Engineer: A glutamate sits amid a helical face of the target, with leucines nearby, more acids on one side and arginines on the other. The protein is an Hpt domain-containing protein from Tranquillimonas rosea, and the binder is a nanobody, numbered sequentially along its chain.

Target: MNRASSQAQFDGQVSAIRDQFLAGLPDRILEMEALCVALRRAPDRGRIDQLGMHLHKIAGIAGSLGYARLGETARRADATVSQAPAEASAAALWHEIEAQVEQCLDDMEDALDALDRSA

Starting nanobody: QVQLVESGGALVQPGGSLRLSCAASGFTVSFRAMRWYRQAPGKEREWVAGMMGFTGSTSYEDSVKGRFTISRDDARNTVYLQMNSLKPEDTAVYYCNVGRESGYWGQGTQVTVSS

Predicted structure:
């Protein structure tokens, strides 16, 4: 058989992976927002590490699904958290990643907005 | 056009209960992260609770956990905030939001908890 049949199967698999990623975004957004609220009140390393886990997962897939800025921003923030020395100040770490985390949240929300407009 | 209209704010005594409503139009609430924020006089607006998606997962700011419940009625495209065991520190204008800071906000509804 031909390239068109193989391409349709591949496109179906990528579409399913993207749908699953997007279906999980709302929960991810809410969890990350709750962490940001807590960190603004009192930075602590445990919650920064929880954000790091979200950022790591976003960085691992978002670019390949066509969300290039989301993936790159998440990768940079993930690197900052994962490379931080054990004794690094939680307040300094939070200050360093806060804008990047906020950008990721906005980009994830924009992805959901785009789904609403495609109807 | 997206619109959010909050209602249900009132003056209540400490320990009382109140239910706020956020009627939405221009989008479907069950497909988005819906949020309640509040702003006390002289303070920054703060996130209170979020409800999300088809699953209805919820998340709460620490000081309201166990006292506030966010919910929705998909047929009415409306989000609610049930507030129990109210304290004077809950006094604020309450806002409904979709799309985060640059998204859409309602005009707010005043909640006052006072003896």
């Amino acid at each position: 058989m031909n390239r068109a049949s193989s391409q349709a199967q591949f496109d179906g698999q990528v579409s399913a992976i993207r749908d699953q990623f997007l279906a999980g975004l709302p929960d991810r957004i809410l969890e990350m927002e709750a962490l940001c609220v807590a960190l603004r009140r009192a930075p602590d390393r445990g919650r920064i590490d929880q954000l790091g886990m979200h950022l790591h997962k976003i960085a691992g897939i978002a670019g390949s699904l066509g969300y290039a800025r989301l993936g790159e921003t998440a990768r940079r923030a993930d690197a900052t958290v994962s490379q931080a020395p054990a004794e690094a100040s939680a307040a300094a770490l939070w200050h360093e990643i806060e804008a990047q985390v906020e950008q990721c949240l906005d980009d994830m929300e924009d992805a959901l907005d785009a789904l609403d407009r495609s109807a | 056009q997206v619109q959010l209209v909050e209602s249900g704010g009132a003056l209540v005594q400490p320990g009382g209960s109140l239910r706020l409503s956020c009627a939405a139009s221009g989008f479907t609430v069950s497909f988005r992260a819906m949020r309640w924020y509040r702003q006390a006089p002289g303070k920054e607006r703060e996130w209170v609770a979020g409800m999300m998606g088809f699953t209805g997962s919820t998340s709460y700011e620490d000081s309201v956990k166990g006292r506030f419940t966010i919910s929705r009625d998909d047929a009415r495209n409306t989000v609610y905030l049930q507030m129990n065991s109210l304290k004077p520190e809950d006094t604020a204008v309450y806002y409904c939001n979709v799309g985060r800071e640059s998204g859409y906000w309602g005009q707010g509804t005043q909640v006052t908890v006072s003896s």

Analyst: That glutamate is the target's E33. Every structure and binding effect here is a computational judgment of a modelled interface, with nothing measured.

Engineer: Mutations are all in the nanobody, and the baseline is the best design so far. True or false: A33G, in CDR1, would outperform the starting design.

Analyst: True, it is predicted to bind better. Alanine and glycine both only graze the target's E109, but the binder's M52 gains packing against target I29. Removing the methyl may let neighbouring residues settle closer. A33G enters the baseline.

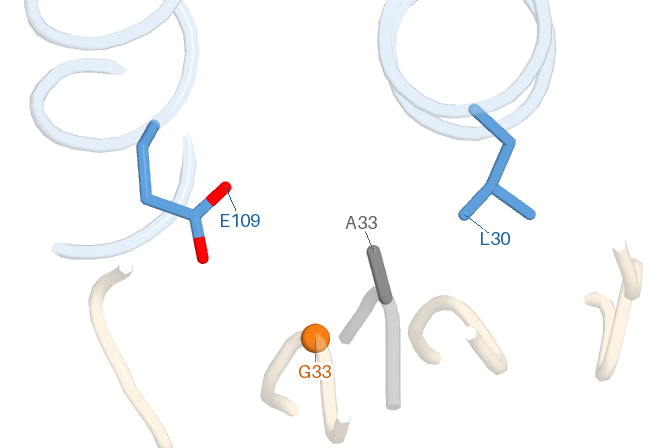
A33G near target L30 and E109, with the old side chain gray, the new one orange and target residues blue. Here and below, any dashes link polar atoms that lie close in one sampled model; some don't hold up in repeat predictions, and the text doesn't count them.

Engineer: Does R100Y, in CDR3, strengthen or weaken the complex?

Analyst: It weakens it greatly in the prediction. The arginine forms salt bridges with target E33, E102 and D106 and rests against L105 and E109. With tyrosine, no reliable pose emerges, probably because a neutral ring cannot balance those clustered acids.

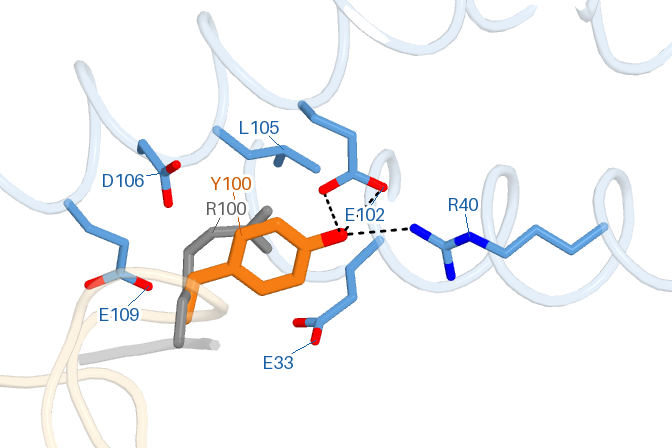
R100Y with target E33, E102, L105, D106 and E109.

Engineer: How does R100K stack up against the baseline?

Analyst: Far behind on predicted binding, with no dependable placement. Lysine keeps the charge, so charge alone seems insufficient. Arginine's broad guanidinium group can donate hydrogen bonds to several acids at once, which lysine's compact amine may fail to match.

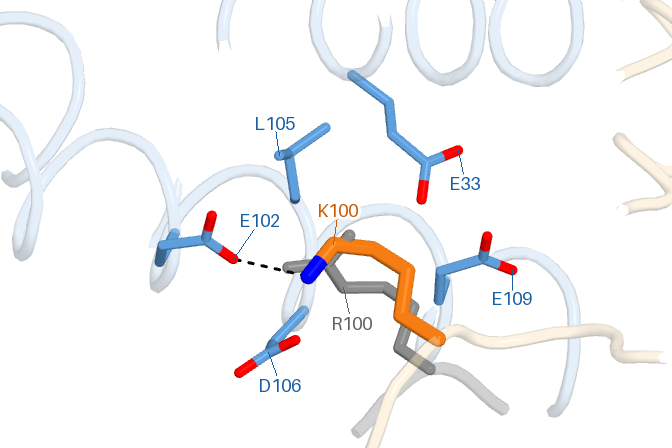
R100K with target E33, E102, L105, D106 and E109.

Engineer: Is complex formation favoured or disfavoured by M52V with S57N, both in CDR2?

Analyst: Neither, the prediction is about level. Valine keeps methionine's packing on target P26 and L30 but trades I29 for D27. Asparagine loses serine's hydrogen bond to D27, while the binder's T55 picks one up. Binder R32 gains contact with target L112, and binder E46 loses its salt bridge to R41. These shifts may cancel, and the baseline stands.

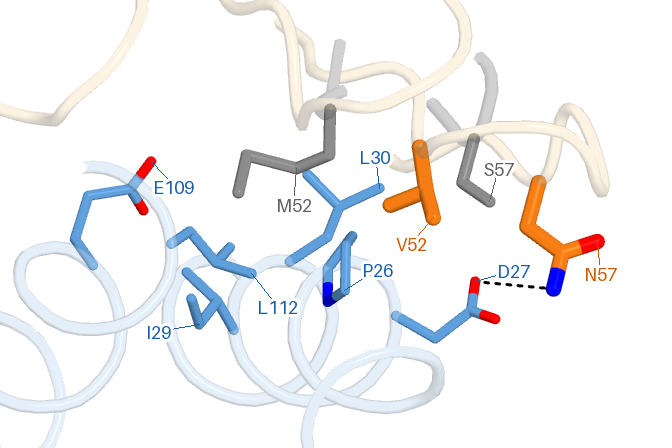
M52V and S57N with target P26, D27, I29 and L30.

Engineer: True or false: G33P with R35T, both in CDR1, would outperform the baseline.

Analyst: False, it is expected to do far worse, and its pose is unresolved. Threonine gives up R35's salt bridges to target E33 and E109, while proline constrains the backbone where glycine skimmed E109. Either mutation could be responsible.

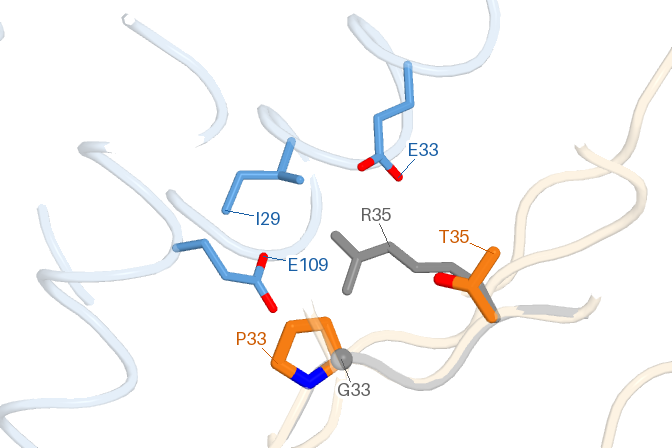
G33P and R35T laid onto the earlier pose, with target I29, E33 and E109.

Engineer: Does R35A with S59G strengthen or weaken the complex?

Analyst: The model has it much weaker, with no convincing pose. Alanine removes the same salt bridges, and glycine removes the CDR2 serine that lies against target L30. Both mutants lacking R35 fare badly, which suggests its charge matters, though neither isolates it.

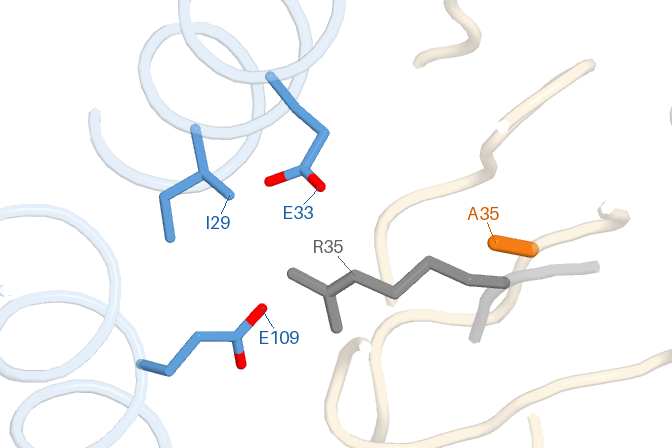
R35A with target I29, E33 and E109.

Engineer: Where does S57G with R100L stand against the baseline?

Analyst: Far behind in the prediction, without a trustworthy pose. Glycine lacks the hydroxyl that bonds to target D27, and leucine puts a hydrocarbon where arginine paired with acids. The earlier mutants make losing R100 a plausible cause, but the shares cannot be separated.

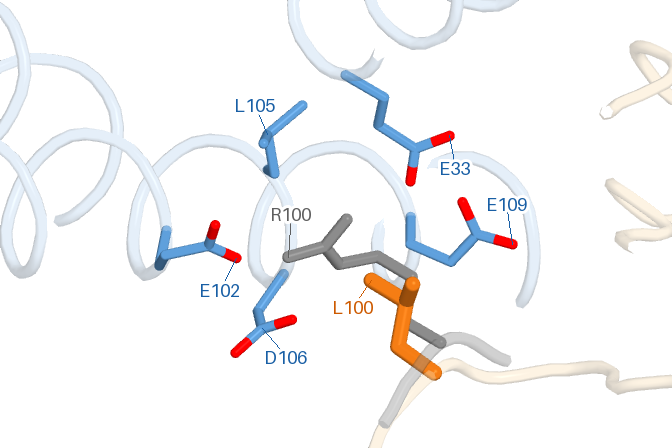
R100L laid onto the earlier pose, with target E33, E102, L105, D106 and E109.

Engineer: Is complex formation favoured or disfavoured by G33Y?

Analyst: Disfavoured, by the model's estimate. Where glycine hardly reached the target, tyrosine presses on I29, L30, E33 and E109 and hydrogen-bonds to E33. Other binder residues gain packing too, so the contacts don't explain the drop. With glycine also ahead of alanine, this spot may simply suit minimal bulk.

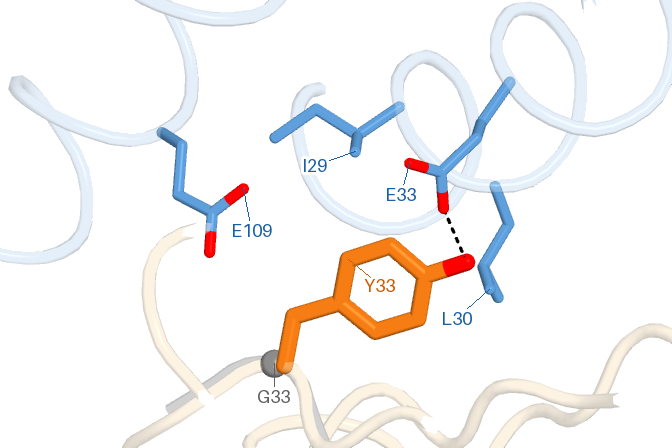
G33Y with target I29, L30, E33 and E109.

Engineer: True or false: the R100S mutant would outperform the baseline.

Analyst: False, its predicted binding is far poorer, and its placement is uncertain. Serine is polar, but uncharged and presumably too short to span the acids that arginine links.

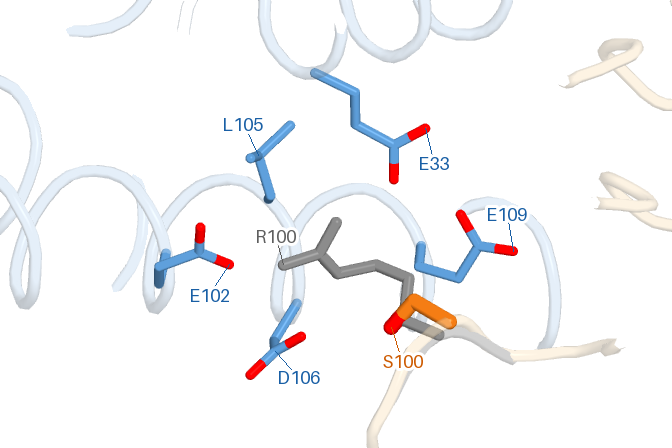
R100S laid onto the earlier pose, with target E33, E102, L105, D106 and E109.

Engineer: Does R100Q strengthen or weaken the complex?

Analyst: It weakens the modelled complex sharply, leaving no firm pose. Glutamine has more reach and can donate hydrogen bonds, but its neutral amide cannot form arginine's salt bridges.

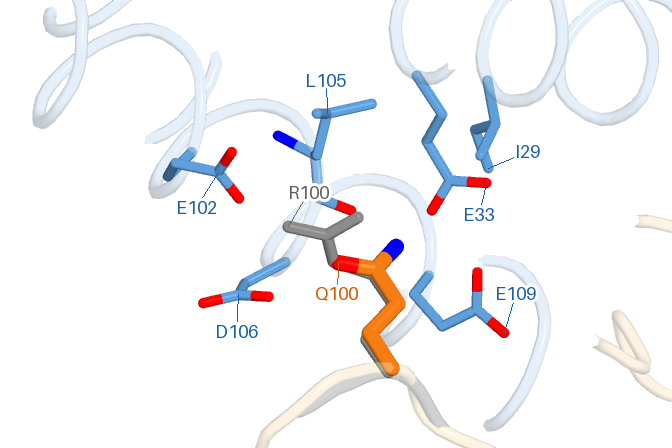
R100Q laid onto the earlier pose, with target E33, E102, L105, D106 and E109.

Engineer: How does R100N compare with the baseline?

Analyst: It is predicted to trail badly, again with no credible pose. Asparagine offers the same amide on a shorter arm. The acidic cluster appears to need arginine's charge, reach and shape together, so R100 stays.

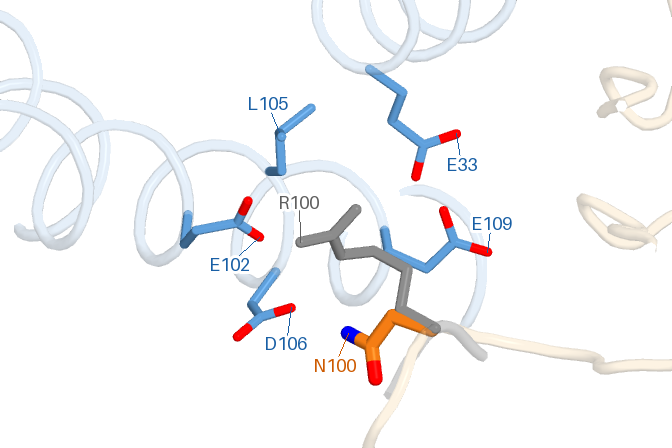
R100N laid onto the earlier pose, with target E33, E102, L105, D106 and E109.

Engineer: Is complex formation favoured or disfavoured by F31Y, in CDR1?

Analyst: Strongly favoured in the prediction. Both rings lie against target D116. Elsewhere, binder W47 gains packing on target E33, M52 on L112 and S57 on P26. A hydroxyl may suit the polar surroundings, but it shows no new hydrogen bond, so the size of the gain is not fully explained. F31Y joins the baseline.

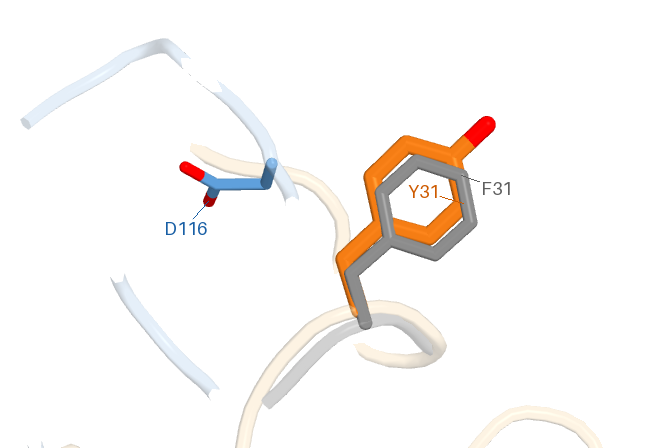
F31Y beside target D116.

Engineer: True or false: T55G, in CDR2, would outperform this baseline.

Analyst: False, it is computed to bind far worse. Neither residue holds a lasting contact with the target, but the binder's S57 loses its packing on P26. Threonine may help shape the loop, which glycine would loosen.

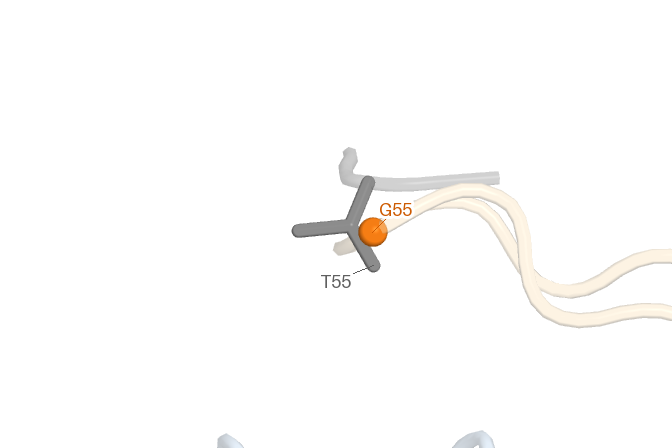
T55G, with no target residue close enough to be drawn.

Engineer: Does R32K in CDR1, together with M52Y, strengthen or weaken the complex?

Analyst: It strengthens the predicted complex. Lysine keeps arginine's salt bridge to target D113, though not its packing there. Tyrosine retains methionine's contacts with P26, I29, L30 and L112, and adds packing and a hydrogen bond to E109. Binder F54 and T55 now meet P26, while Y31 leaves D116 and S59 loses a hydrogen bond to L30's backbone. A polar-tipped ring plausibly suits a hydrophobic patch edged by an acid, but the credit belongs to the pair. Both are carried forward.

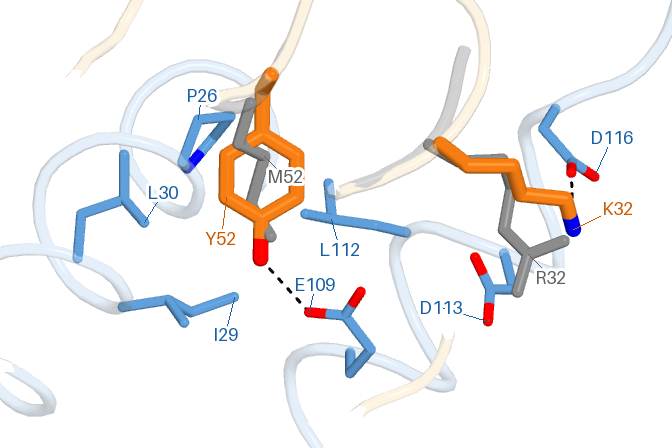
R32K and M52Y with target P26, I29, L30, E109, L112 and D113.

Engineer: How does T58I, in CDR2, stack up against that baseline?

Analyst: Roughly level on predicted binding. Threonine and isoleucine each just brush target L30, so the extra hydrocarbon seems to find little to bury against. The threonine stays.

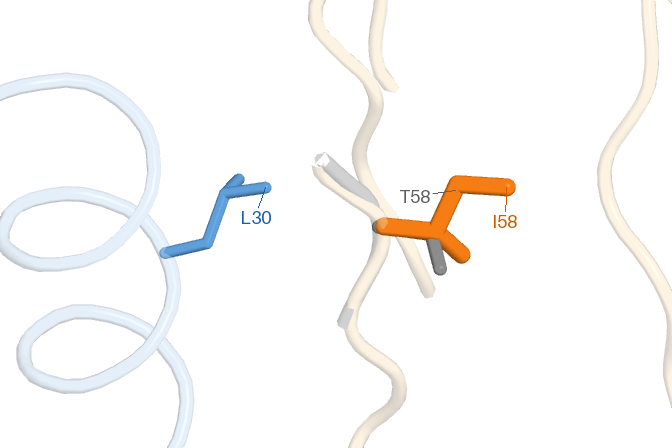
T58I beside target L30.

Engineer: Is complex formation favoured or disfavoured by G50F, also in CDR2?

Analyst: Heavily disfavoured in the model. Glycine makes only glancing contact with target L30, whereas phenylalanine lies against E102 in a different binding pose. The original arrangement probably has no room for the ring.

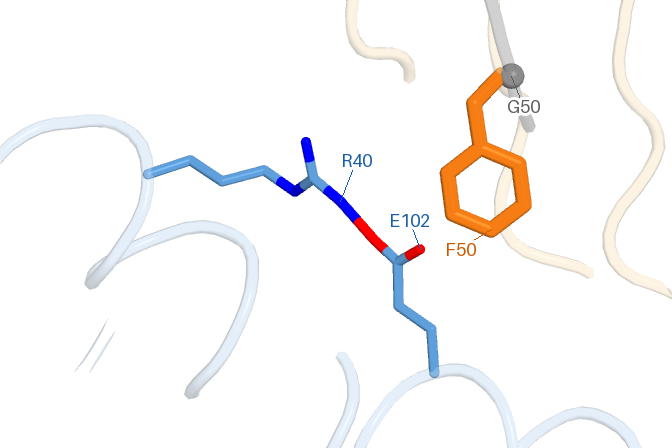
G50F with target R40 and E102, the old binder laid onto the new pose.

Engineer: True or false: the Y52V mutant would outperform the baseline.

Analyst: False, it is predicted to fall far short, with no reliable pose. Valine lacks the ring that covers the target's hydrophobic patch and the hydroxyl that bonds to E109. Yet valine was tolerated here earlier, alongside S57N and before F31Y and R32K, so its cost seems to depend on the surrounding sequence.

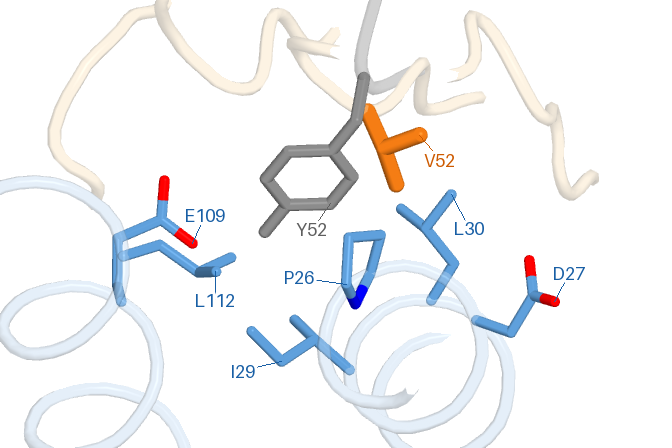
Y52V laid onto the earlier pose, with target P26, I29, L30, E109 and L112.

Engineer: Does G99S, in CDR3, strengthen or weaken the complex?

Analyst: Neither, as far as the prediction can tell. Glycine skims target E109, while serine hydrogen-bonds to D113. Binder E46 gains packing on target V37, and R35 loses its packing on E33. The new bond brings no clear net gain, so glycine stays.

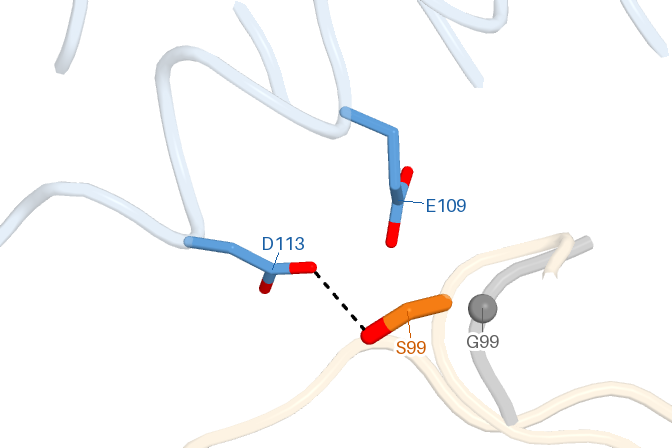
G99S with target E109 and D113.

Engineer: Which design comes out best overall?

Analyst: The one carrying F31Y, R32K, A33G and M52Y. It is predicted to bind far better than the start, with a confidently modelled interface.

Final nanobody: QVQLVESGGALVQPGGSLRLSCAASGFTVSYKGMRWYRQAPGKEREWVAGMYGFTGSTSYEDSVKGRFTISRDDARNTVYLQMNSLKPEDTAVYYCNVGRESGYWGQGTQVTVSS

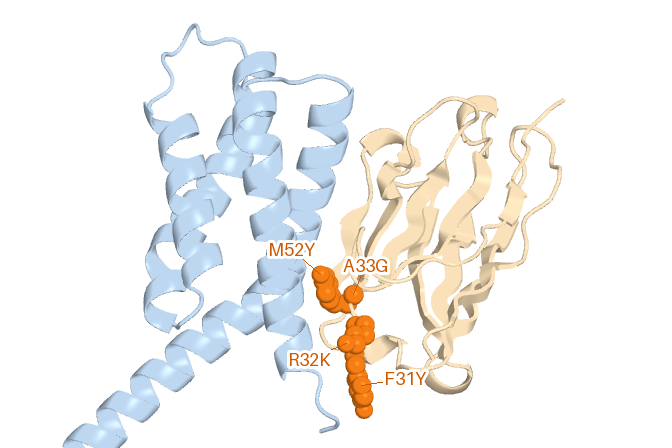
The whole final complex, target pale blue and binder pale orange, with side chains that differ from the start as orange spheres.

Engineer: So what does this target want from a binder?

Analyst: The predictions favour positive side chains against its acids: R100 facing E33, E102 and D106, R35 facing E33 and E109, and K32 facing D113. Its hydrophobic patch of P26, I29, L30 and L112 suits the binder's Y52, which also bonds to E109, with F54 and T55 alongside and S57 bonding to target D27. In the framework, W47 covers target E33 and A34, and the acids E46, E61 and D62 pair with target R41 and R47, though no mutant tests these.

In the binder's CDR1, the predictions prefer tyrosine at 31 and glycine at 33. They argue against replacing R100, even with lysine, against bulky rings at 33 or 50, against glycine at 55, against shrinking Y52 to valine in the final design and, less certainly, against removing R35.